Designing a minibinder for a bacterial enoyl-CoA hydratase/carnithine racemase

How does a small protein grip a surface where acidic side chains lie among basic ones and scattered hydrophobic groups? Charges at an interface need partners to make up for the water they shed, while nonpolar groups need close cover. This site on a bacterial enoyl-CoA hydratase/carnithine racemase poses both problems for a 92-residue minibinder.

Target sequence: MSSSFGADAYSLKTIRVEVAKGVAWAIFENPPINLVDEAMKKDLVQFLDQVADDDAVRVIVFESADPDFFLAHLDVTGGASTPSNPPFSVAIAQRLARLPKVSIAKIAGRARGAGSEIALACDMRFASLERAILGQPEVAVGLFPGGGGIQRLPRLIGRGRSLEVILGADDFPASVAERYGWVNRALPDAELDLFVDQLACRIASFPAEALATAKKLVDKISLPDDAVLAAENRLFWQAMANPEARRRLQRMLEDGLQTRGRVEKNLGWAIAGSGGDR

Starting binder: DDDDDDDDDDDDDYAVRRNRRYVDRRFDDYQRRRRRGDVDDEDERLIVQFLYRYLRFADRRGTLDEDQIDRYLRVMEGSPAFREFRRRYRRR

Co-folded model of the target and the binder:
């Protein structure tokens, strides 16, 4: 088969996978806003299971079918609001980081909370200058990044900028994210897709063993420990169980959190305006 | 398996063809959302800016597709920002 354009190679519900030229384009498609909900978490585990054993794939590009959202954030309702075993920070994020495949996040929408943490677990990140917005908003509702953001951000951008991101809980445009080193490059939106596709195909043309070995050696001095990631995820779920955090989340849900609208499009501004007494 | 020599023109065009599909999907999604009333002024400005820059980029690289141009112009008729773009790039 010379191309798998339009074919769904992995038969997932929230991720469409196209494989060609040594690249798996993993396209998030989980309406209305690509929440990291139970279905998405299950599909990410299944994707990692399949891609780990897929000798046709050397490079993974994560992208989104949604024009506004890469991955919105964790679904704070239902089953998605309970701890997983093993924890998300290990079973999905660190597993992705350790794959003997190259991973690229192509970010042309909002990537927040757990969605930002999935992007951080990729080997590299490229962002649309006009459309990408990144953030870790968890403290605004009494939580904190529990999926690896605390460990990965300081390794990329240093302590001071990491604390600005995490404690300020604001939205960051791609230009600032690039300046900080959070993403590799911020590119004009009209040029991003071609740039990433050409880079992915170039990397995929190289010997798989050399790619995997080079990545593993870099990982050895740069990735966080699984035990630390697991411990932080446990602290996150302890914070999620706090009635005050649940009350703040319930208020945000009533204001439109997790729906396609003004709150989700402008979350950094929305949480500054809704803090405390609304 | 990664023998680019077999498909020199096709392999060089692969990323371009995939890029064109992304642009078409994004435009089609915008159209569907517009018909439903799910777009605001910022959404319109962003898609028009995107299409303008894409057509400039593709023109400079020699990768313009006339069917794409015609589709985008027919659907975006009436937009102030798109009218300026249309004046620049429309041939018919």
């Amino acid at each position: 088969m010379s191309s798998s354009f339009g074919a769904d190679a992995y038969s997932l519900k929230t991720i469409r996978v196209e494989v060609a030229k040594g690249v798996a384009w993993a396209i998030f498609e989980n309406p209305p806003i690509n929440l990291v909900d139970e279905a998405m978490k299950k599909d990410l585990v299944q994707f990692l299971d399949q891609v780990a054993d897929d000798d046709a794939v050397r490079v993974i590009v994560f992208e989104s079918a949604d024009p506004d959202f890469f991955l919105a954030h964790l679904d704070v309702t239902g089953g998605a609001s309970t701890p997983s075993n093993p924890p998300f920070s290990v079973a999905i994020a660190q597993r992705l980081a350790r794959l003997p495949k190259v991973s690229i996040a192509k970010i042309a929408g909002r990537a927040r909370g757990a969605g930002s943490e999935i992007a951080l677990a990729c080997d590299m990140r490229f962002a649309s200058l006009e459309r990408a917005i990144l953030g870790q908003p968890e403290v605004a509702v009494g939580l904190f990044p529990g999926g690896g953001g605390i460990q990965r951000l300081p390794r990329l951008i240093g302590r001071g900028r990491s604390l600005e991101v995490i404690l300020g809980a604001d939205d960051f445009p791609a230009s600032v994210a690039e300046r900080y080193g959070w993403v590799n490059r911020a590119l004009p939106d009209a040029e991003l897709d071609l740039f990433v596709d050409q880079l992915a195909c170039r990397i995929a043309s190289f010997p798989a063993e050399a790619l995997a070995t080079a990545k593993k050696l870099v990982d050895k001095i740069s990735l966080p420990d699984d035990a630390v990631l697991a411990a932080e995820n446990r602290l996150f779920w302890q914070a999620m169980a706090n009635p005050e955090a649940r009350r703040r989340l319930q208020r945000m849900l009533e204001d439109g959190l997790q729906t396609r609208g003004r709150v989700e499009k402008n979350l950094g501004w929305a949480i500054a305006g809704s803090g405390g007494d609304r | 398996d990664d023998d680019d020599d077999d498909d020199d023109d096709d392999d060089d065009d692969y990323a371009v063809r995939r890029n064109r599909r992304y642009v078409d999907r994004r435009f089609d999604d915008y159209q569907r959302r517009r018909r439903r009333g799910d777009v605001d002024d910022e959404d319109e400005r962003l898609i028009v800016q995107f299409l303008y820059r894409y057509l400039r980029f593709a023109d400079r690289r020699g990768t313009l597709d006339e069917d794409q141009i015609d589709r985008y112009l027919r659907v975006m008729e009436g937009s102030p920002a798109f009218r300026e773009f249309r004046r620049r790039y429309r041939r018919r």

All structures and effects on binding here come from computer prediction, not from laboratory measurement. Each round mutates the parent sequence, meaning the best design so far, and is judged against it. Residues introduced with "target" belong to the target, and all others to the binder.

1. How do Asp2 to Glu, Tyr22 to Ile and Phe57 to Tyr look for binding? Asp2 has no lasting contact, Tyr22 hydrogen-bonds to target Glu63 and rests against target Asp193, and Phe57 covers target Glu191 and Leu194. They look very poor: predicted binding deteriorates sharply, and the parent stays. No reliable complex emerges. Losing the tyrosine's ring and hydroxyl at position 22 is a plausible cause, though it is not tested alone.

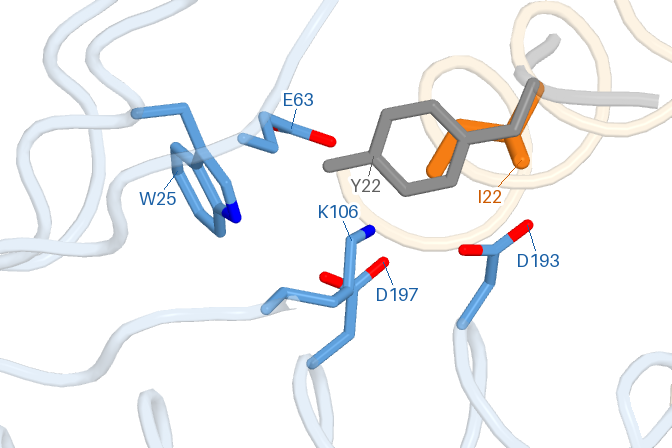
Tyr22 to Ile near target Glu63, Lys106 and Asp193, with the old side chain gray, the new one orange and target residues blue. Throughout, dashed lines are the polar contacts of just the one model drawn; the text follows the consensus of the predictions, so the two can differ.

2. If we change Asn19 to Ser, Arg56 to Gln and Ala81 to Lys, do we lose affinity? Only Asn19 holds a contact, with target Leu194. No, we gain predicted affinity, and this becomes the parent sequence. Ser19 meets the same leucine and the other two stay off the target, so the contacts leave the gain unexplained.

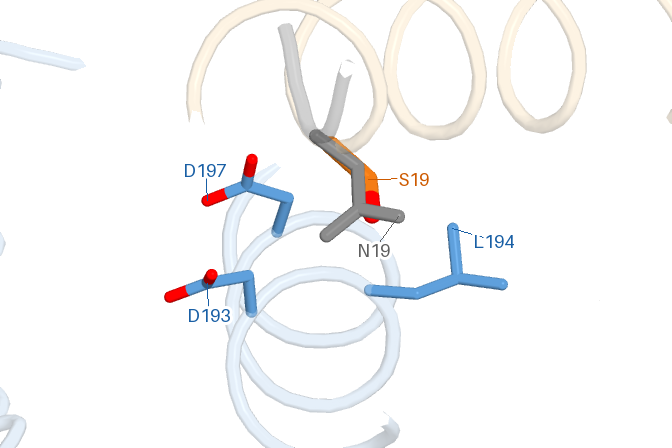
Asn19 to Ser beside target Asp193, Leu194 and Asp197.

3. Do Ala15 to Pro and Arg61 to Gly undermine what the parent sequence does well? Ala15 sits against target Asp197 and Gln198, while Arg61 touches target Leu194 and hydrogen-bonds to target Gln198. Yes, they badly undermine modelled binding and are dropped. The binder finds no dependable placement. Proline probably distorts the first helix, and glycine removes a contacting side chain.

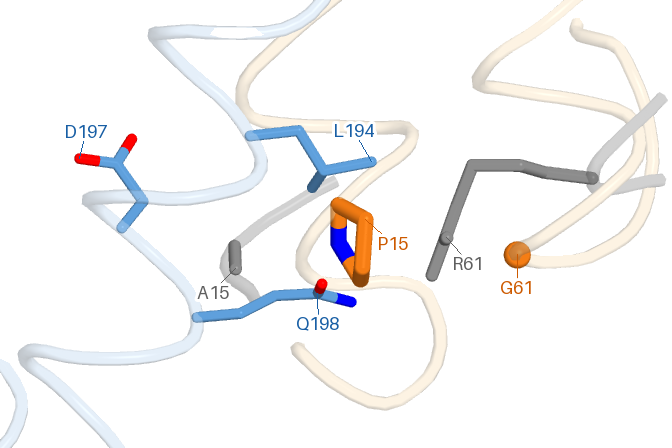
Ala15 to Pro and Arg61 to Gly, overlaid on the parent's pose near target Leu194, Asp197 and Gln198.

4. Do Ser19 to Lys, Arg21 to Asn and Tyr22 to Asp reduce affinity? Ser19 touches target Leu194, Arg21 pairs with target Glu18, and Tyr22 hydrogen-bonds to target Glu63 and Lys106. Yes, they greatly reduce expected affinity, so the parent stands. The new contacts cannot be assigned with confidence. Likely problems include the lost salt bridge and a carboxylate placed beside target Glu63 and Asp193.

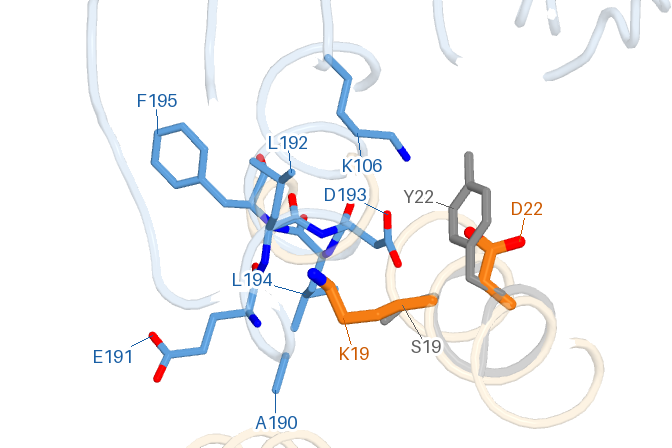
Tyr22 to Asp and Ser19 to Lys, overlaid on the parent's pose near target Lys106, Asp193 and Leu194.

5. Phe50 lies on target Ala190, and Arg53 forms a salt bridge with target Glu130. How do Phe50 to Tyr and Arg53 to Ile look for binding? Very poor: computed binding is far weaker, and neither is kept. The model settles on no clear arrangement. Burying a hydroxyl, losing the charge pair, or both may unseat the second helix.

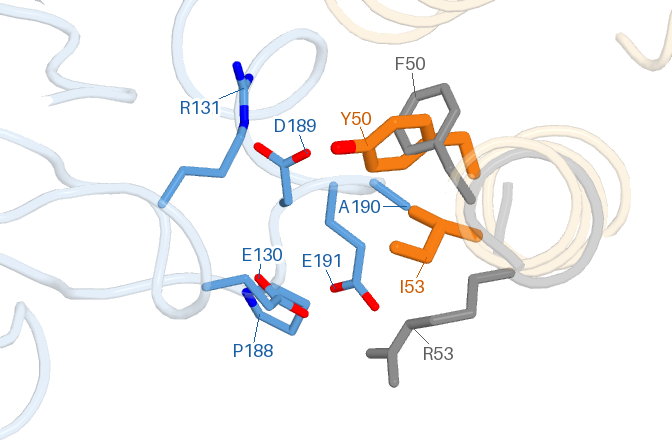
Phe50 to Tyr and Arg53 to Ile, overlaid on the parent's pose near target Glu130 and Ala190.

6. Val16 and Ser19 both touch target Leu194. If we change Val16 to Leu and Ser19 to His, do we lose affinity? No, predicted affinity holds about level, and the parent stays. Both still meet the leucine, and His19 hydrogen-bonds to the backbone of target Ala190. Arg61 loses its bond to target Gln198, so gains and losses may cancel.

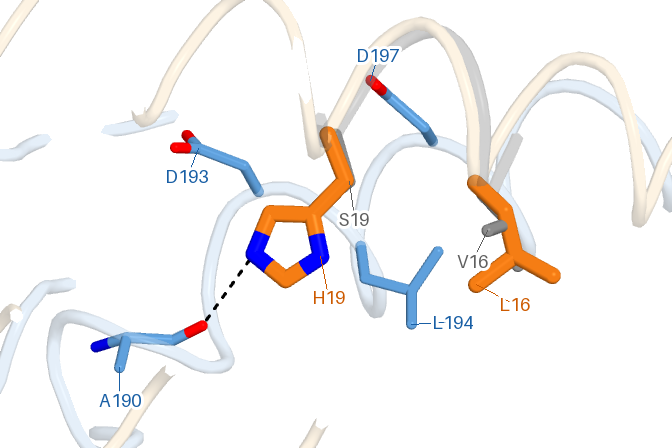
Ser19 to His and Val16 to Leu beside target Ala190 and Leu194.

7. Do Asp11 to Tyr, Phe50 to Leu and Phe57 to Tyr undermine the parent's hold? Asp11 pairs with target Lys21, Phe50 meets target Ala190, and Phe57 covers target Glu191 and Leu194. Yes, the modelled hold suffers severely, and the set is discarded. Without a trustworthy complex the cause is uncertain, but the lost salt bridge and the missing ring at position 50 are candidates.

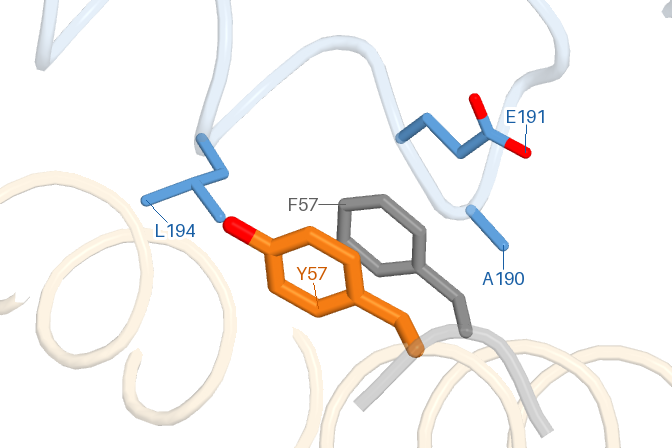
Phe57 to Tyr, overlaid on the parent's pose near target Ala190, Glu191 and Leu194.

8. Do Asp29 to Phe and Phe57 to Tyr reduce affinity? Asp29 has no stable partner, while Phe57 rests on target Glu191 and Leu194. No, they raise predicted affinity, and both enter the parent sequence. Phe29 lies against target Asp66, Pro67 and Arg260, and Tyr57 keeps the old ring's contacts. Extending the first helix's grip onto these loops probably helps, though the two mutations are not separated.

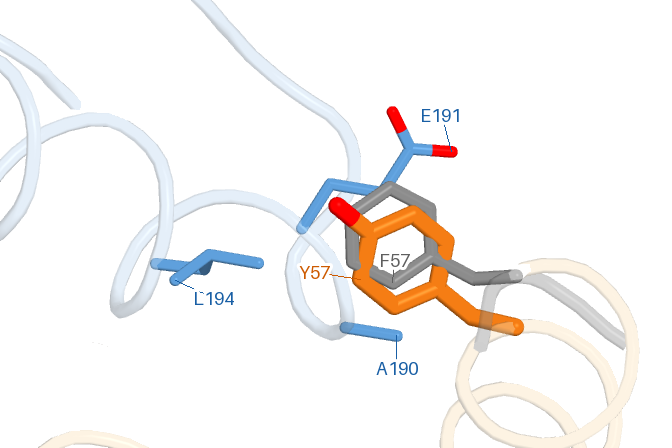
Phe57 to Tyr beside target Ala190, Glu191 and Leu194.

9. How do Val16 to Leu, Asp38 to Asn and Asp40 to Thr look for binding? Val16 touches target Leu194, while both aspartates sit in a loop without steady contacts. Very poor: expected binding falls steeply, and the parent remains. Leu16 only grazes the leucine, and Phe29 loses target Asp66. Since Leu16 is tolerated in round 6, the loop mutations or its changed surroundings may be responsible.

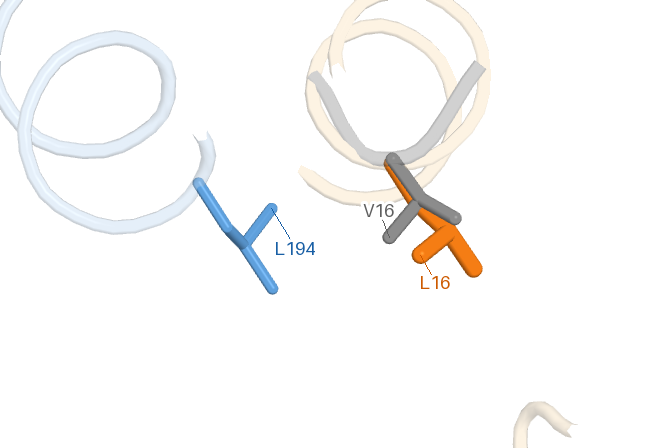
Val16 to Leu beside target Leu194.

10. If we change Ser19 to Asn and Phe29 to Tyr, do we lose affinity? Ser19 meets target Asp193 and Leu194, and Phe29 meets target Asp66, Pro67 and Arg260. Yes, computed affinity falls a long way, and both are rejected. Asn19 retains only the leucine and Tyr29 only the proline. The larger side chains may fit less closely, and the added hydroxyl may be costly to bury.

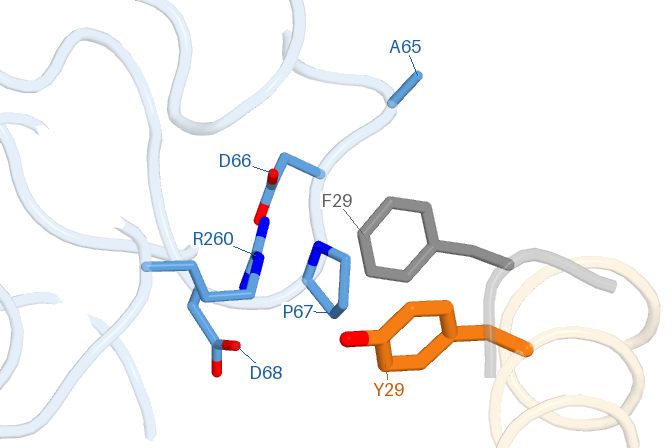
Phe29 to Tyr near target Asp66, Pro67 and Arg260.

11. Do Val16 to Ala and Arg25 to Tyr undermine the parent's fit? Val16 touches target Leu194, and Arg25 lies on target Phe5 and Ala65, near the like charge of target Arg16. Yes, predicted binding weakens, so the parent is retained. Tyr25 keeps that packing and hydrogen-bonds to target Glu29, but Ala16 scarcely reaches the leucine. Lost hydrophobic cover or lost positive charge may outweigh the new bond.

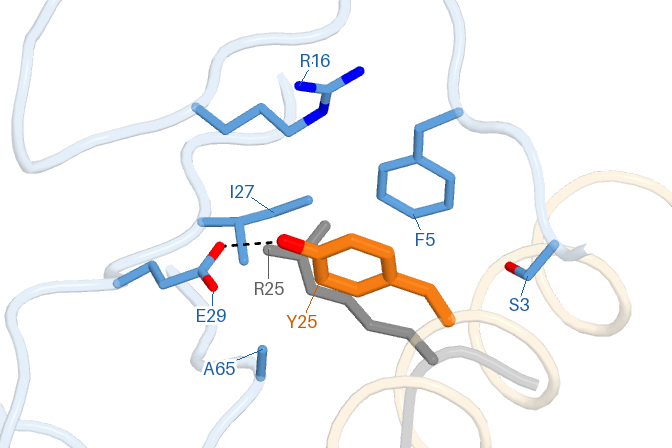
Arg25 to Tyr among target Phe5, Arg16, Glu29 and Ala65.

12. Do Leu46 to Asn and Arg53 to Ala reduce affinity? Leu46 just brushes target Arg131, and Arg53 now only skims target Ala190. No, they raise modelled affinity, and both are carried forward. Asn46 settles against the target arginine, while Ala53 remains marginal. A polar amide plausibly suits that charged neighbour better than leucine does, although trimming position 53 could also contribute.

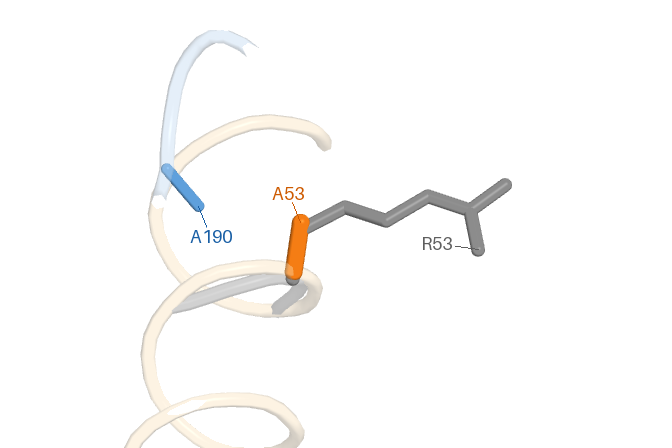
Arg53 to Ala near target Ala190.

13. How do Asp10 to Ala and Arg25 to Lys look for binding? Asp10 grazes target Lys21, and Arg25 now forms a salt bridge with target Glu63. Unremarkable: predicted binding hardly changes, and the parent stays. Ala10 has no regular contact, while Lys25 pairs with target Glu18, close to target Arg16. One salt bridge seems to substitute for another.

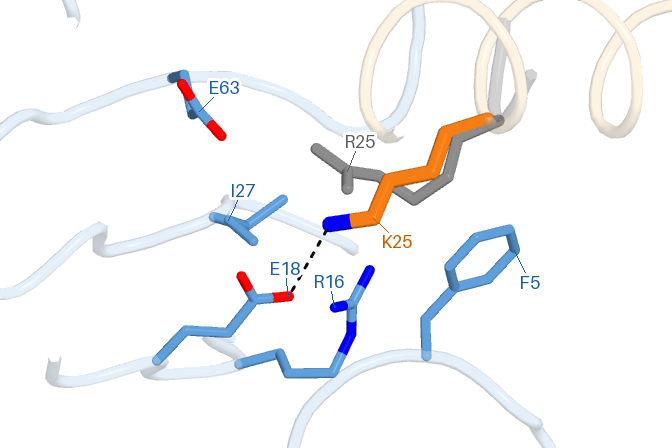
Arg25 to Lys near target Arg16, Glu18 and Glu63.

14. If we change Asp12 to Asn and Tyr14 to Phe, do we lose affinity? Asp12 brushes target Gln198, and Tyr14 lies against target Ala20, Lys21 and Trp25. No, expected affinity is roughly kept, though neither mutation is adopted. Both new residues repeat the old contacts, suggesting that the ring at position 14 matters more than its hydroxyl.

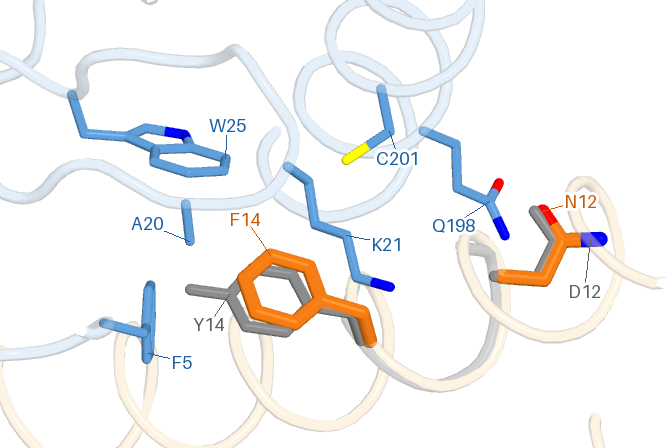
Tyr14 to Phe and Asp12 to Asn near target Ala20, Lys21, Trp25 and Gln198.

15. Do Asp12 to Glu and Ile69 to Ala undermine what the parent does well? Asp12 hardly reaches target Gln198, and Ile69, in the third helix, has no lasting target contact. No, they improve its predicted binding and join the parent sequence. Neither new residue steadily touches the target, so the contacts offer no explanation.

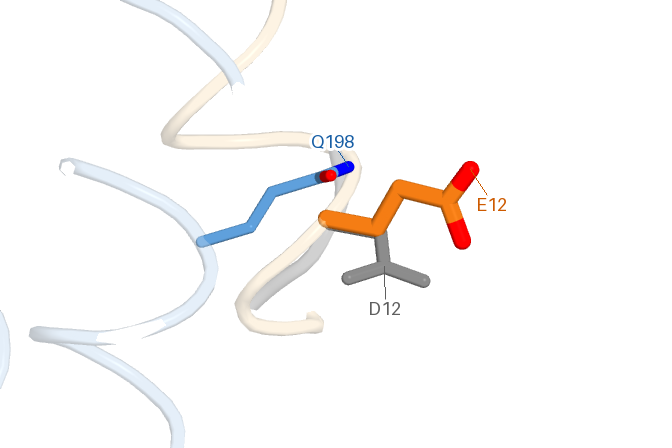
Asp12 to Glu near target Gln198.

16. Do Arg17 to Lys and Tyr54 to Phe reduce affinity? Arg17 has no regular target partner, and Tyr54 skims target Ala190. No, they leave computed affinity about where it is, and the parent stands. Lys17 stays free and Phe54 peripheral, which probably explains why these conservative swaps matter little.

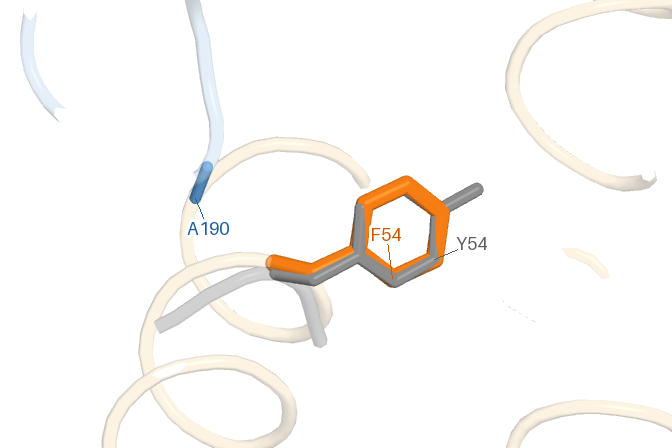
Tyr54 to Phe near target Ala190.

The best design comes from round 15 and is predicted to bind far better than the start, with a confidently modelled interface. It carries Asp12 to Glu, Asn19 to Ser, Asp29 to Phe, Leu46 to Asn, Arg53 to Ala, Arg56 to Gln, Phe57 to Tyr, Ile69 to Ala and Ala81 to Lys.

Final binder: DDDDDDDDDDDEDYAVRRSRRYVDRRFDFYQRRRRRGDVDDEDERNIVQFLYAYLQYADRRGTLDEDQADRYLRVMEGSPKFREFRRRYRRR

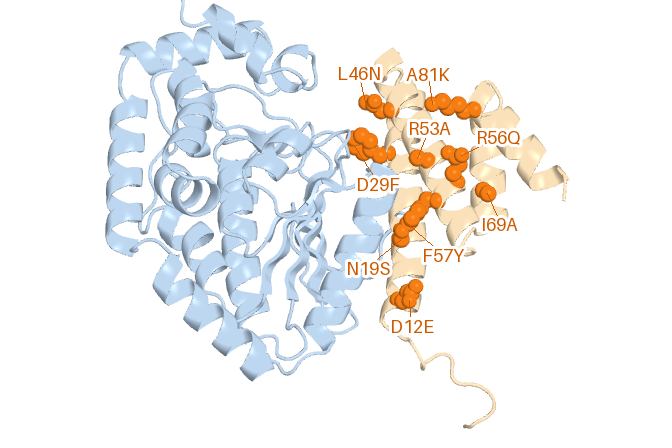
The whole final complex, with the target pale blue, the binder pale orange and side chains that differ from the start as orange spheres.

What does this target want? The predictions favor a first helix that combines rings with positive charges. Tyr or Phe at 14 covers target Trp25, Tyr22 lies on target Asp193, and Phe29 reaches the loops around target Pro67. Arg18 pairs with target Glu18, Glu63 and Asp197, supported by salt bridges from Arg21, Arg26 and either Arg or Lys at 25. Compact Ala15, Val16 and Ser19 fit against the helix bearing target Leu194.

On the second helix, the predictions favor polar Asn46 beside target Arg131, Phe50 on target Ala190, and an aromatic residue at 57 joining Arg61 over target Leu194.

They disfavor variants with proline at 15, alanine at 16, Ile or Asp at 22, tyrosine at 25 or 29, replacements for Phe50, glycine at 61, or neutral residues at 38 and 40. Each of these comes with other mutations, so treat them as suspects rather than established causes.